Fitting an antibody to the surface of a cupin domain

This site posed a mixed chemical problem. Its strands carried hydrophobic side chains and backbone groups available for hydrogen bonding, while histidines and arginines lay close by. A binder had to cover the nonpolar surface without leaving polar or charged groups stripped of both water and partners. The target was a cupin type-2 domain-containing protein from the Terrabacteria group, and the binder was an antibody Fv. All structures and binding effects described here were predicted by computation, and none was an experimental finding.

Target sequence: MPHTVITDLAETVTIQPGAVVSKVVHRDEDLDISVFGFDAGEALTEHTASRTAIVQVLEGRLRFTADGEDLDAGPGFWLHMTPGTPHALEAVEPTLMLLTLVRPA

Starting Fv: VH: QVQLVQSGAEVKKPGASVKVSCKASGYTFTNYDIHWVRQAPGQGLEWMGTIIVSLNILNYAQKFQGRVSMTRDTSTSTVYMELSSLRYEDTAVYYCARPLRESLNDPGNFDNKGLAYWGQGTLVTVSS VL: QSVLTQPASVSGSPGQSITISCTGTSSENVKILNVSWYQQHPGKAPKLMIYEFSKRPSGVSSRFSGSKSGNTASLTISGLQAEDEADYYCFSDTNTEPFVFGGGTKLTVL

In silico complex, binder last:
């Protein structure tokens, strides 16, 4: 009943030229989990999120800026951000990013 | 007054592509997501996907993954939906719709905000 | 077939109340998270009647109300009028898809 299995997160999304494509892979009352596909050079300009966020890179590489700090985000990267943290990111190469958003208690 | 004005009806052959436009006015274009919804003749409404306009983030219904492409042009306040490899069953009225409430700019946050404003619809007919 | 189940049709007489249900299918373990309701007259775009289960947007008659019980959302129309004859759709974010419409309900006013 309440468990979700995805054996290959990388297969859940198809990268599209000129945009960032997302796929929601799990949702419940506690959290939302999405995979994002970036083509090389695609970016999200500086923004904030209203929820606690955990960012992980599955494949590829992001140039990630969080709260003014520049970070090199390759496979194995893990970042926790509190709500309101300013951040921006750019894919250096085709990149799959896993995003976990935590709903407020 | 919020308006969404769509491009005119299209007739296409199987295997072709169609690109439908949706021009927004009466609000700050980048503050709201845009959804695409279709309705085949005599059938119900079907959600196709959402674009977060400010960040250009796309979320497609699984059924259309690989055939649908959504884009936007912030200089003209216009979103586009392109559907490729058309089949007879893609004959439908295609709507763009805007939520009642603003986007939170949360890239993975797709909460239902209620679709308050709708374009007039674009009939796409697939026939040989 | 949609993973949100609505009755195919309902009917009522002028002045009566009717209720339309929208349920996430148990066989697919579909959980509704937030529900909005839409009215559609023939040849017209849908109109938002209820959002977030029970809230009415500005300009929608108080005869329309919404509620939730467990995994079922309900739209209730009181004081039924001829112009209420239309198709009605629920729309929800769910645990399995970001968004899905129910299959629709045709309301006939007799």
């Amino acid at each position: 009943m309440p468990h979700t299995v995805i054996t290959d997160l990388a297969e859940t999304v198809t990268i599209q030229p000129g945009a960032v494509v997302s796929k929601v892979v799990h949702r419940d009352e506690d959290l939302d989990i999405s995979v994002f596909g970036f083509d090389a050079g695609e970016a999200l300009t500086e923004h904030t999120a209203s929820r606690t966020a955990i960012v992980q890179v599955l494949e590829g590489r992001l140039r990630f800026t969080a709260d003014g700090e520049d970070l090199d985000a390759g496979p194995g990267f893990w970042l926790h951000m509190t709500p309101g943290t300013p951040h921006a990111l750019e894919a250096v190469e085709p990149t799959l990013m896993l995003l976990t958003l935590v709903r407020p208690a | 007054q919020v308006q969404l004005v769509q491009s005119g009806a299209e007739v296409k052959k199987p295997g072709a592509s169609v690109k439908v436009s949706c021009k927004a006015s009466g609000y700050t274009f980048t503050n709201y997501d845009i959804h695409w919804v279709r309705q085949a003749p005599g059938q119900g409404l079907e959600w196709m996907g959402t674009i977060i306009v400010s960040l250009n983030i796309l979320n497609y219904a699984q059924k259309f993954q690989g055939r649908v492409s959504m884009t936007r042009d912030t200089s003209t306040s216009t979103v586009y939906m392109e559907l490729s490899s058309l089949r007879y069953e893609d004959t439908a009225v295609y709507y763009c719709a805007r939520p009642l409430r603003e986007s939170l700019n949360d890239p993975g946050n797709f909460d239902n905000k209620g679709l308050a404003y709708w374009g007039q619809g674009t009939l796409v007919t697939v026939s040989s | 077939q949609s993973v949100l189940t609505q009755p195919a049709s309902v009917s009522g007489s002028p002045g009566q109340s009717i209720t339309i249900s929208c349920t996430g299918t148990s066989s697919e373990n579909v959980k509704i998270l937030n529900v909005s309701w839409y009215q559609q007259h023939p040849g017209k775009a849908p109109k938002l009647m209820i959002y977030e289960f029970s809230k009415r947007p500005s300009g929608v008659s108080s005869r329309f109300s919404g509620s939730k019980s467990g995994n079922t959302a309900s739209l209730t129309i009181s004081g039924l009028q001829a112009e209420d004859e239309a198709d009605y759709y629920c729309f929800s974010d769910t645990n399995t898809e970001p968004f899905v419409f129910g299959g629709g309900t045709k309301l006939t006013v007799l």

Numbering runs sequentially along each chain. Antibody residues carry the prefix VH or VL, and residues without a prefix belong to the target.

In the starting model, CDR-H2 paired with the target backbone at V20 and S22, CDR-H3 reached F36, H47 and a group of arginines, and the VL loops gathered around R27. Each mutant was built on, and compared with, the highest-ranking design at that point, called the template.

Mutant 1. VH L58W with VH N109T ranked lower than the starting template. In CDR-H2, the tryptophan kept the backbone pairing with V20 and S22 and the contact with V21, but a further hydrogen bond to S22 disappeared, as did the one from neighbouring VH N59. In CDR-H3, the shorter threonine lost the asparagine's hydrogen bond to R51. Either replacement could have been responsible, and both were dropped.

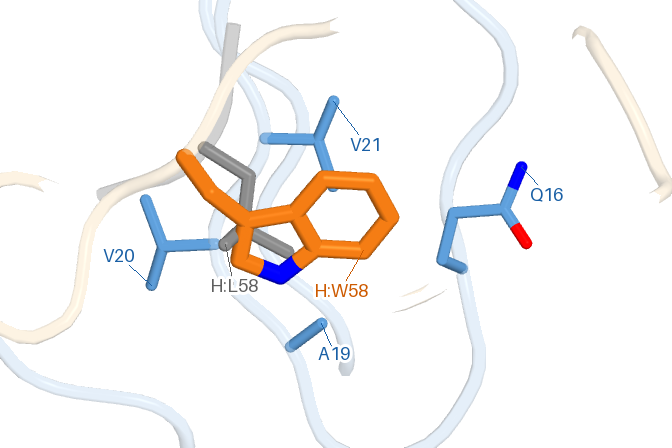
VH L58W beside Q16, A19, V20 and V21, with the old side chain in gray, the new one in orange and target residues in blue. Only one of the repeated predictions is pictured each time, with dashes for its possible hydrogen bonds; a bond that most other predictions lack is treated as absent in the text.

Mutant 2. The modelled interaction got weaker with VH L55I and VH D111Y. VH L55, in CDR-H2, had rested against H47, whereas isoleucine, which branches closer to the backbone, only grazed L44. VH D111, in CDR-H3, had formed salt bridges with R27, R51 and R103, and the neutral tyrosine found no lasting partner. The two effects could not be separated, and the template stayed.

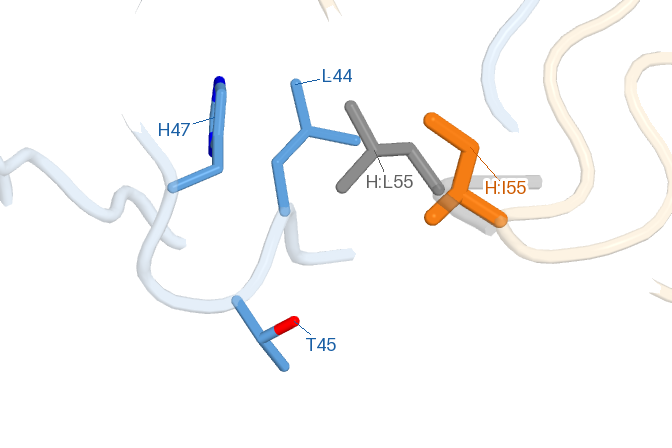
VH L55I near L44, T45 and H47.

Mutant 3. Combining VH L55V with VH D106S also lowered the rank. Valine lost the contact with H47. The CDR-H3 aspartate had lain against A49 and S50, hydrogen bonding to both the backbone and side chain of S50, but serine held none of this. Bonds from CDR-H3 to R51 faded too. Both side chains may simply have been too short, and neither was kept.

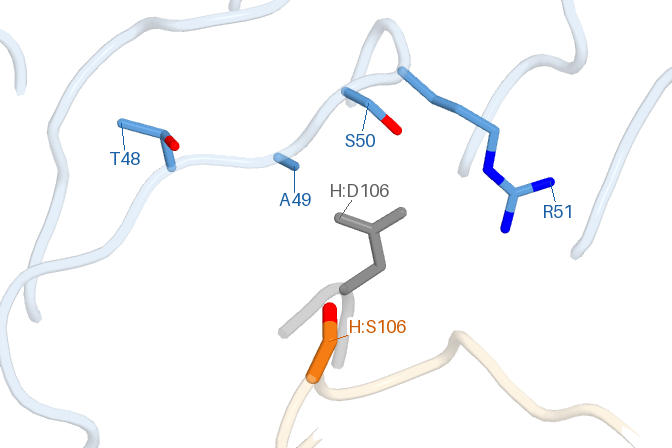
VH D106S beside the loop of T48, A49, S50 and R51.

Mutant 4. VH L55V, this time with VL D93N, gave a weaker modelled interaction. Valine again missed H47 and only brushed L44. In CDR-L3, exchanging a carboxylate for a neutral amide removed a salt bridge to R27 and most of the contact with it. Losing VH L55 was a recurring suspect, although the lost charge offered an equally plausible explanation here. The template was unchanged.

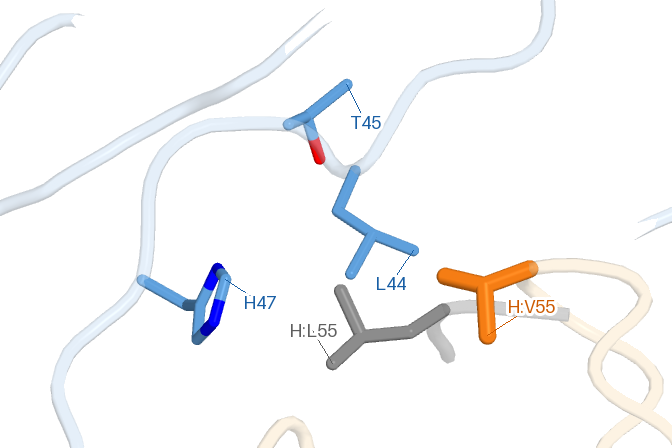
VH L55V near L44, T45 and H47.

Mutant 5. VH D111E alone left the rank about the same and was not adopted. Glutamate preserved the charge, yet it lost the salt bridges to R27, R51 and R103 and merely skimmed R27. Those ion pairs apparently contributed little on balance, perhaps because of competition from water or the aspartate's closeness to the like-charged D32. This also made their loss a less convincing explanation for mutant 2.

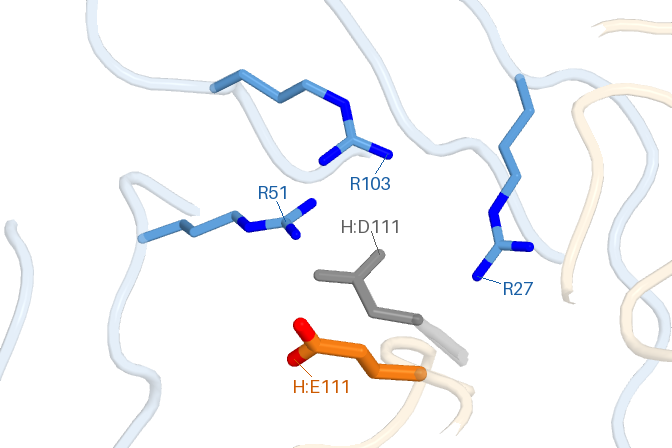
VH D111E with R27, R51 and R103.

Mutant 6. With VL K31I, the modelled interaction held level. Neither lysine nor isoleucine at this CDR-L1 position engaged the target consistently, which probably explained why trading a charge for a hydrophobic group mattered so little. The lysine stayed.

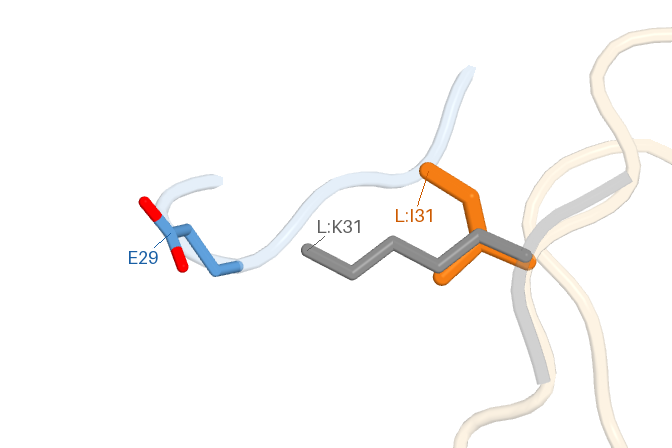
VL K31I and the target's E29.

Mutant 7. VH P107M made the modelled interaction stronger. The compact CDR-H3 proline had touched F36 and H47. Methionine gave up H47 but kept F36 and extended to L44, L89, M97 and L99, while the backbone of VH F110 gained a hydrogen bond to R27. A long, flexible, nonpolar side chain seemed to fill a hydrophobic pocket that proline had only capped. This single replacement was carried forward as the new template.

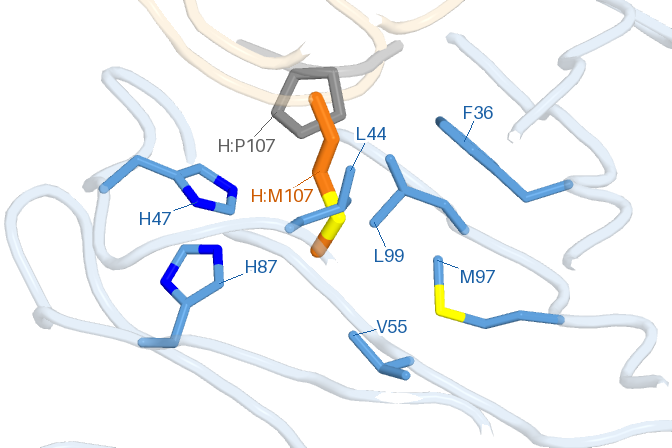
VH P107M among F36, L44, H47, V55, H87, M97 and L99.

Mutant 8. VL F53D together with VL T94A ranked about level with the new template. The CDR-L2 position stayed clear of the target as either phenylalanine or aspartate, and the CDR-L3 position only brushed R27 as either threonine or alanine. The salt bridge from VH D111 to R27 disappeared without evident cost. Neither replacement was retained.

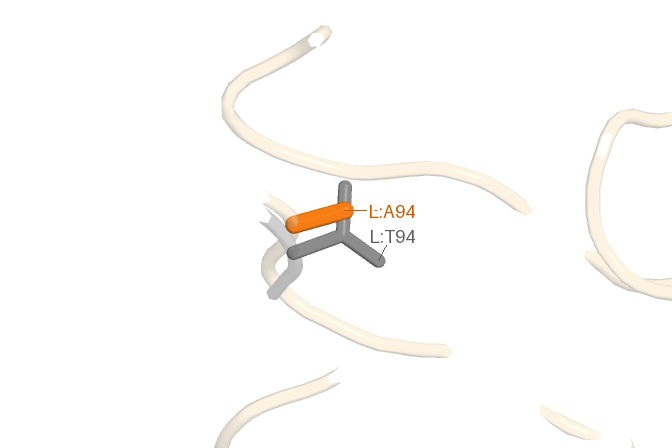
VL T94A, with no target residue close enough to be drawn.

Mutant 9. Shortening a CDR-L1 side chain through VL L33V made no appreciable difference to the rank. Leucine had leaned on R27 and D28, while valine made only glancing contact with R27 and R103. R27 also lost its bonds to VH D111 and the backbone of VL P98. The leucine was kept, though its contact appeared dispensable.

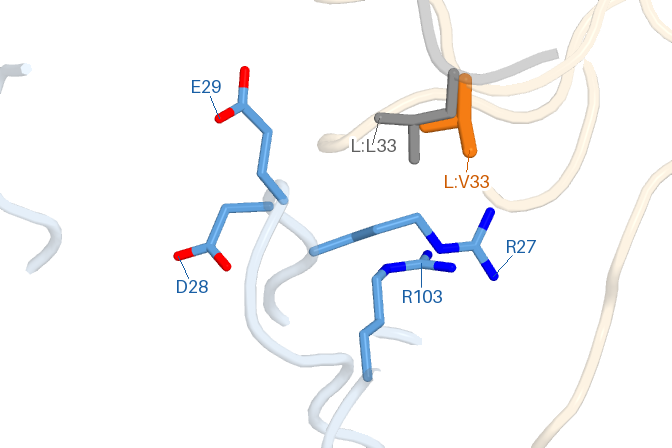
VL L33V near R27, D28, E29 and R103.

Mutant 10. VL L33D likewise left the modelled interaction essentially unchanged and was set aside. An acid might have paired with R27, but the aspartate settled on no partner, possibly because D28 and E29 were nearby. Elsewhere, VH Y60 engaged Q16, and R27 exchanged its salt bridge with VH D111 for a hydrogen bond to the backbone of VL T94. The position thus tolerated both a smaller and a charged side chain.

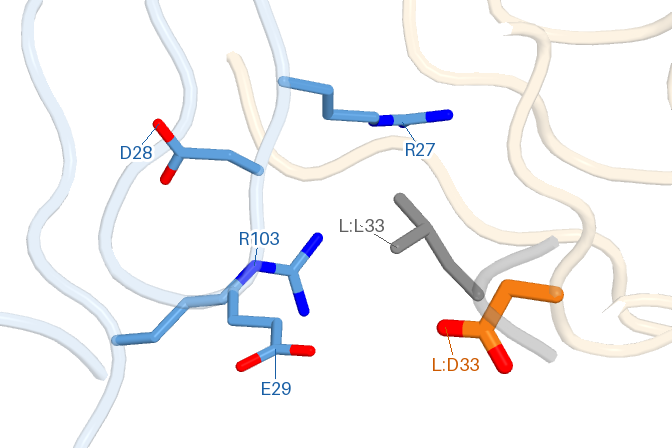
VL L33D near R27, D28, E29 and R103.

Mutant 11. The pair VH M107P and VL N95S ranked lower. Proline touched F36, L44 and H47 but fell short of L89, M97 and L99. In CDR-L3, serine loosened the contact that asparagine had made with R27. Given mutant 7, emptying the pocket was the likely main cause, although the serine may have contributed. The methionine template remained.

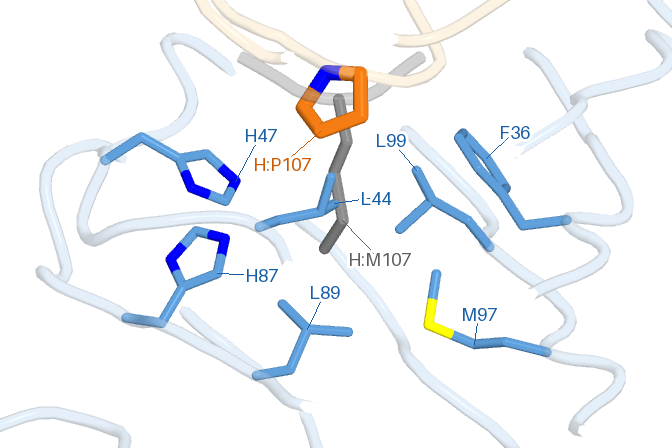
VH M107P among F36, L44, H47, H87, L89, M97 and L99.

Mutant 12. Under VH L55V and VH I57F, the modelled interaction got much weaker, and the pair was discarded. Valine shifted from H47 to L44. Phenylalanine kept the isoleucine's contacts with F36 and L44 and added V20, and new hydrogen bonds formed to G18 and Q16. VH M107, however, lost touch with M97. The larger ring may have disturbed the methionine's seat, but the contacts did not clearly explain so large a fall.

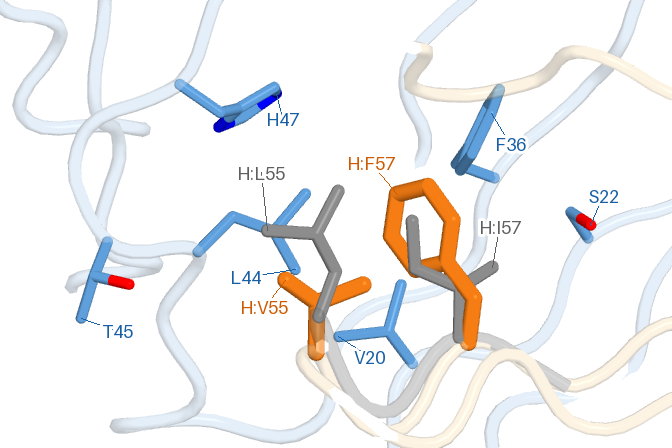
VH I57F and VH L55V with V20, S22, F36, L44, T45 and H47.

Mutant 13. VH G108S neither raised nor lowered the rank appreciably. This CDR-H3 glycine had hovered near D32, F36, L99 and L101, and serine stayed just as loosely placed near D32, R51 and L101. The adjacent VH M107 traded L89 for H47 and H87. A small side chain evidently fitted without adding much, so glycine stayed.

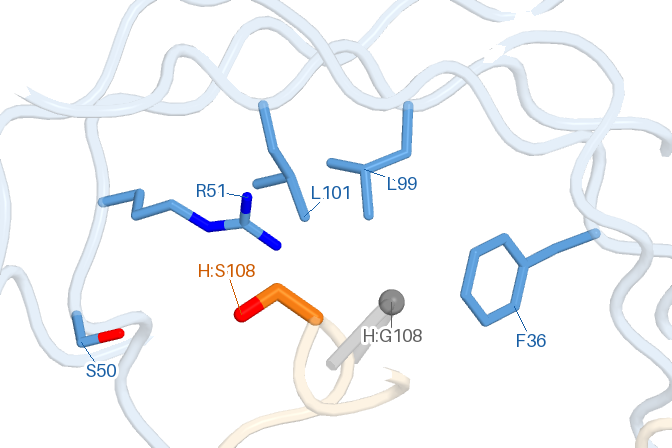
VH G108S near F36, S50, R51, L99 and L101.

Mutant 14. VH L58F combined with VH N105Y ranked far lower. Phenylalanine preserved the backbone pairing, but lay against A19 instead of V21 and lost the additional hydrogen bond to S22. In CDR-H3, asparagine had been only lightly in touch with H47 and T48, and tyrosine only with T48. VH M107 also lost L89. Together with mutant 1, this hinted that an aromatic ring suited VH position 58 poorly, though neither mutant isolated it. Both replacements were dropped.

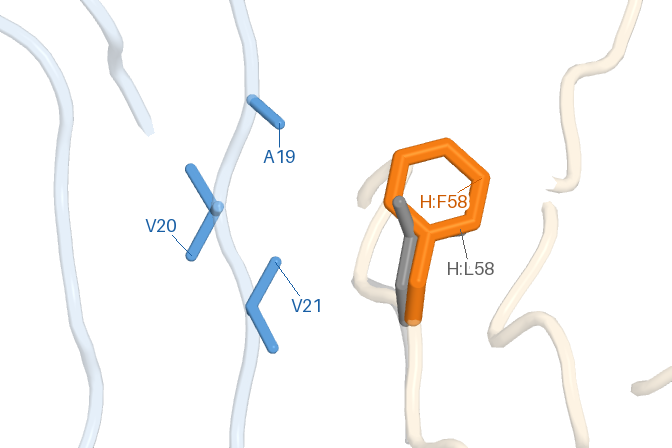
VH L58F beside A19, V20 and V21.

Mutant 15. VL T94I with VL P98A strengthened the modelled interaction. In CDR-L3, threonine had only brushed R27, whereas the isoleucine residue hydrogen bonded to it through its backbone. Alanine lost the proline's contact with V24 but kept the backbone bond to R27, and VL E97 added another. VH M107 lost L89, and VH D111 its salt bridge to R27. Removing the proline ring may have let the loop turn its carbonyls toward the arginine, but neither replacement could be credited alone. Both entered the template.

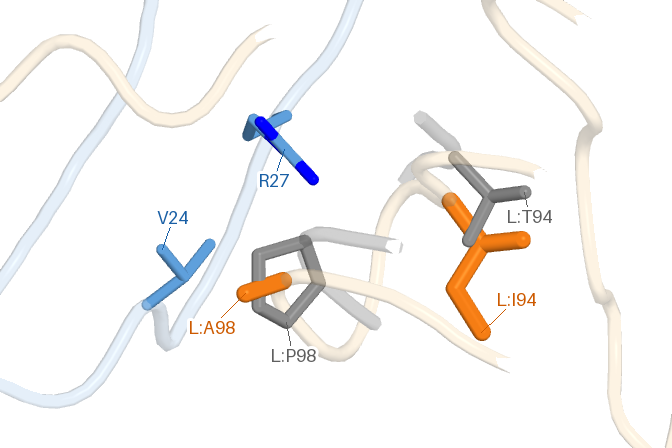
VL P98A and VL T94I with V24 and R27.

Mutant 16. VH G108L ranked about the same as this template. Leucine made real contact with F36, H47 and L99, where glycine had scarcely engaged the target. VH M107, however, gave up F36 while gaining H47 and a backbone bond with T48, and VH D106 lost its bond to the S50 backbone. The extra bulk seemed to redistribute contacts without a net gain, and it was not kept.

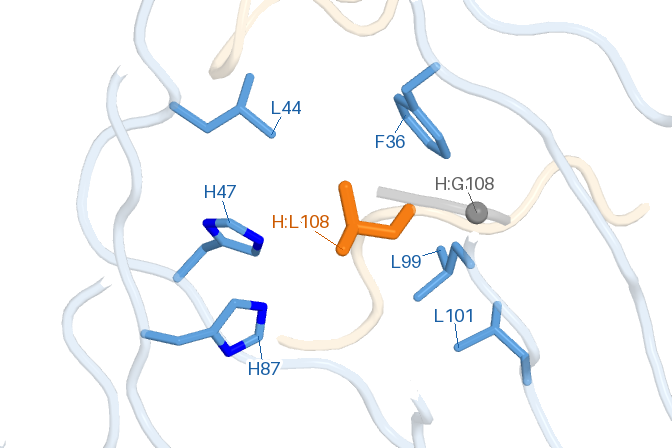
VH G108L among F36, L44, H47, H87, L99 and L101.

The best design overall was mutant 15, which carried VH P107M, VL T94I and VL P98A. It ranked far higher than the starting Fv, and its interface was predicted with confidence.

Final Fv: VH: QVQLVQSGAEVKKPGASVKVSCKASGYTFTNYDIHWVRQAPGQGLEWMGTIIVSLNILNYAQKFQGRVSMTRDTSTSTVYMELSSLRYEDTAVYYCARPLRESLNDMGNFDNKGLAYWGQGTLVTVSS VL: QSVLTQPASVSGSPGQSITISCTGTSSENVKILNVSWYQQHPGKAPKLMIYEFSKRPSGVSSRFSGSKSGNTASLTISGLQAEDEADYYCFSDINTEAFVFGGGTKLTVL

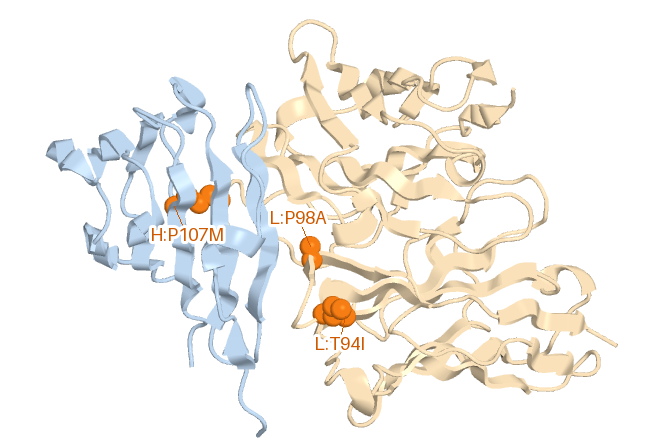
The final complex, with the target in pale blue, the Fv in pale orange and side chains that differ from the start as orange spheres.

Above all, the predictions favored a long, flexible, nonpolar side chain at VH position 107, reaching F36, L44, M97 and L99. They also favored a CDR-L3 that held R27 through backbone hydrogen bonds, as it did with VL I94 and VL A98. The best model retained VH L55 against H47, VH I57 against F36 and L44, VH L58 and VH N59 along the strand from V20 to S22, and VH D106 bonded to S50. Aliphatic side chains suited the first three, and hydrogen-bonding ones the last two.

The changes to avoid were proline at VH 107 and, less certainly because they were only tested in pairs, valine or isoleucine at VH 55, aromatic rings at VH 57 and VH 58, and a shortened VH 106. Removing the charge of VL D93 was similarly suspect. The replacements tried at VL 31, VL 33, VL 53 and VH 108 offered little, and the salt bridges of VH D111 appeared expendable. In the models, this target rewarded a filled hydrophobic pocket and well-placed backbone bonds more than added bulk or charge.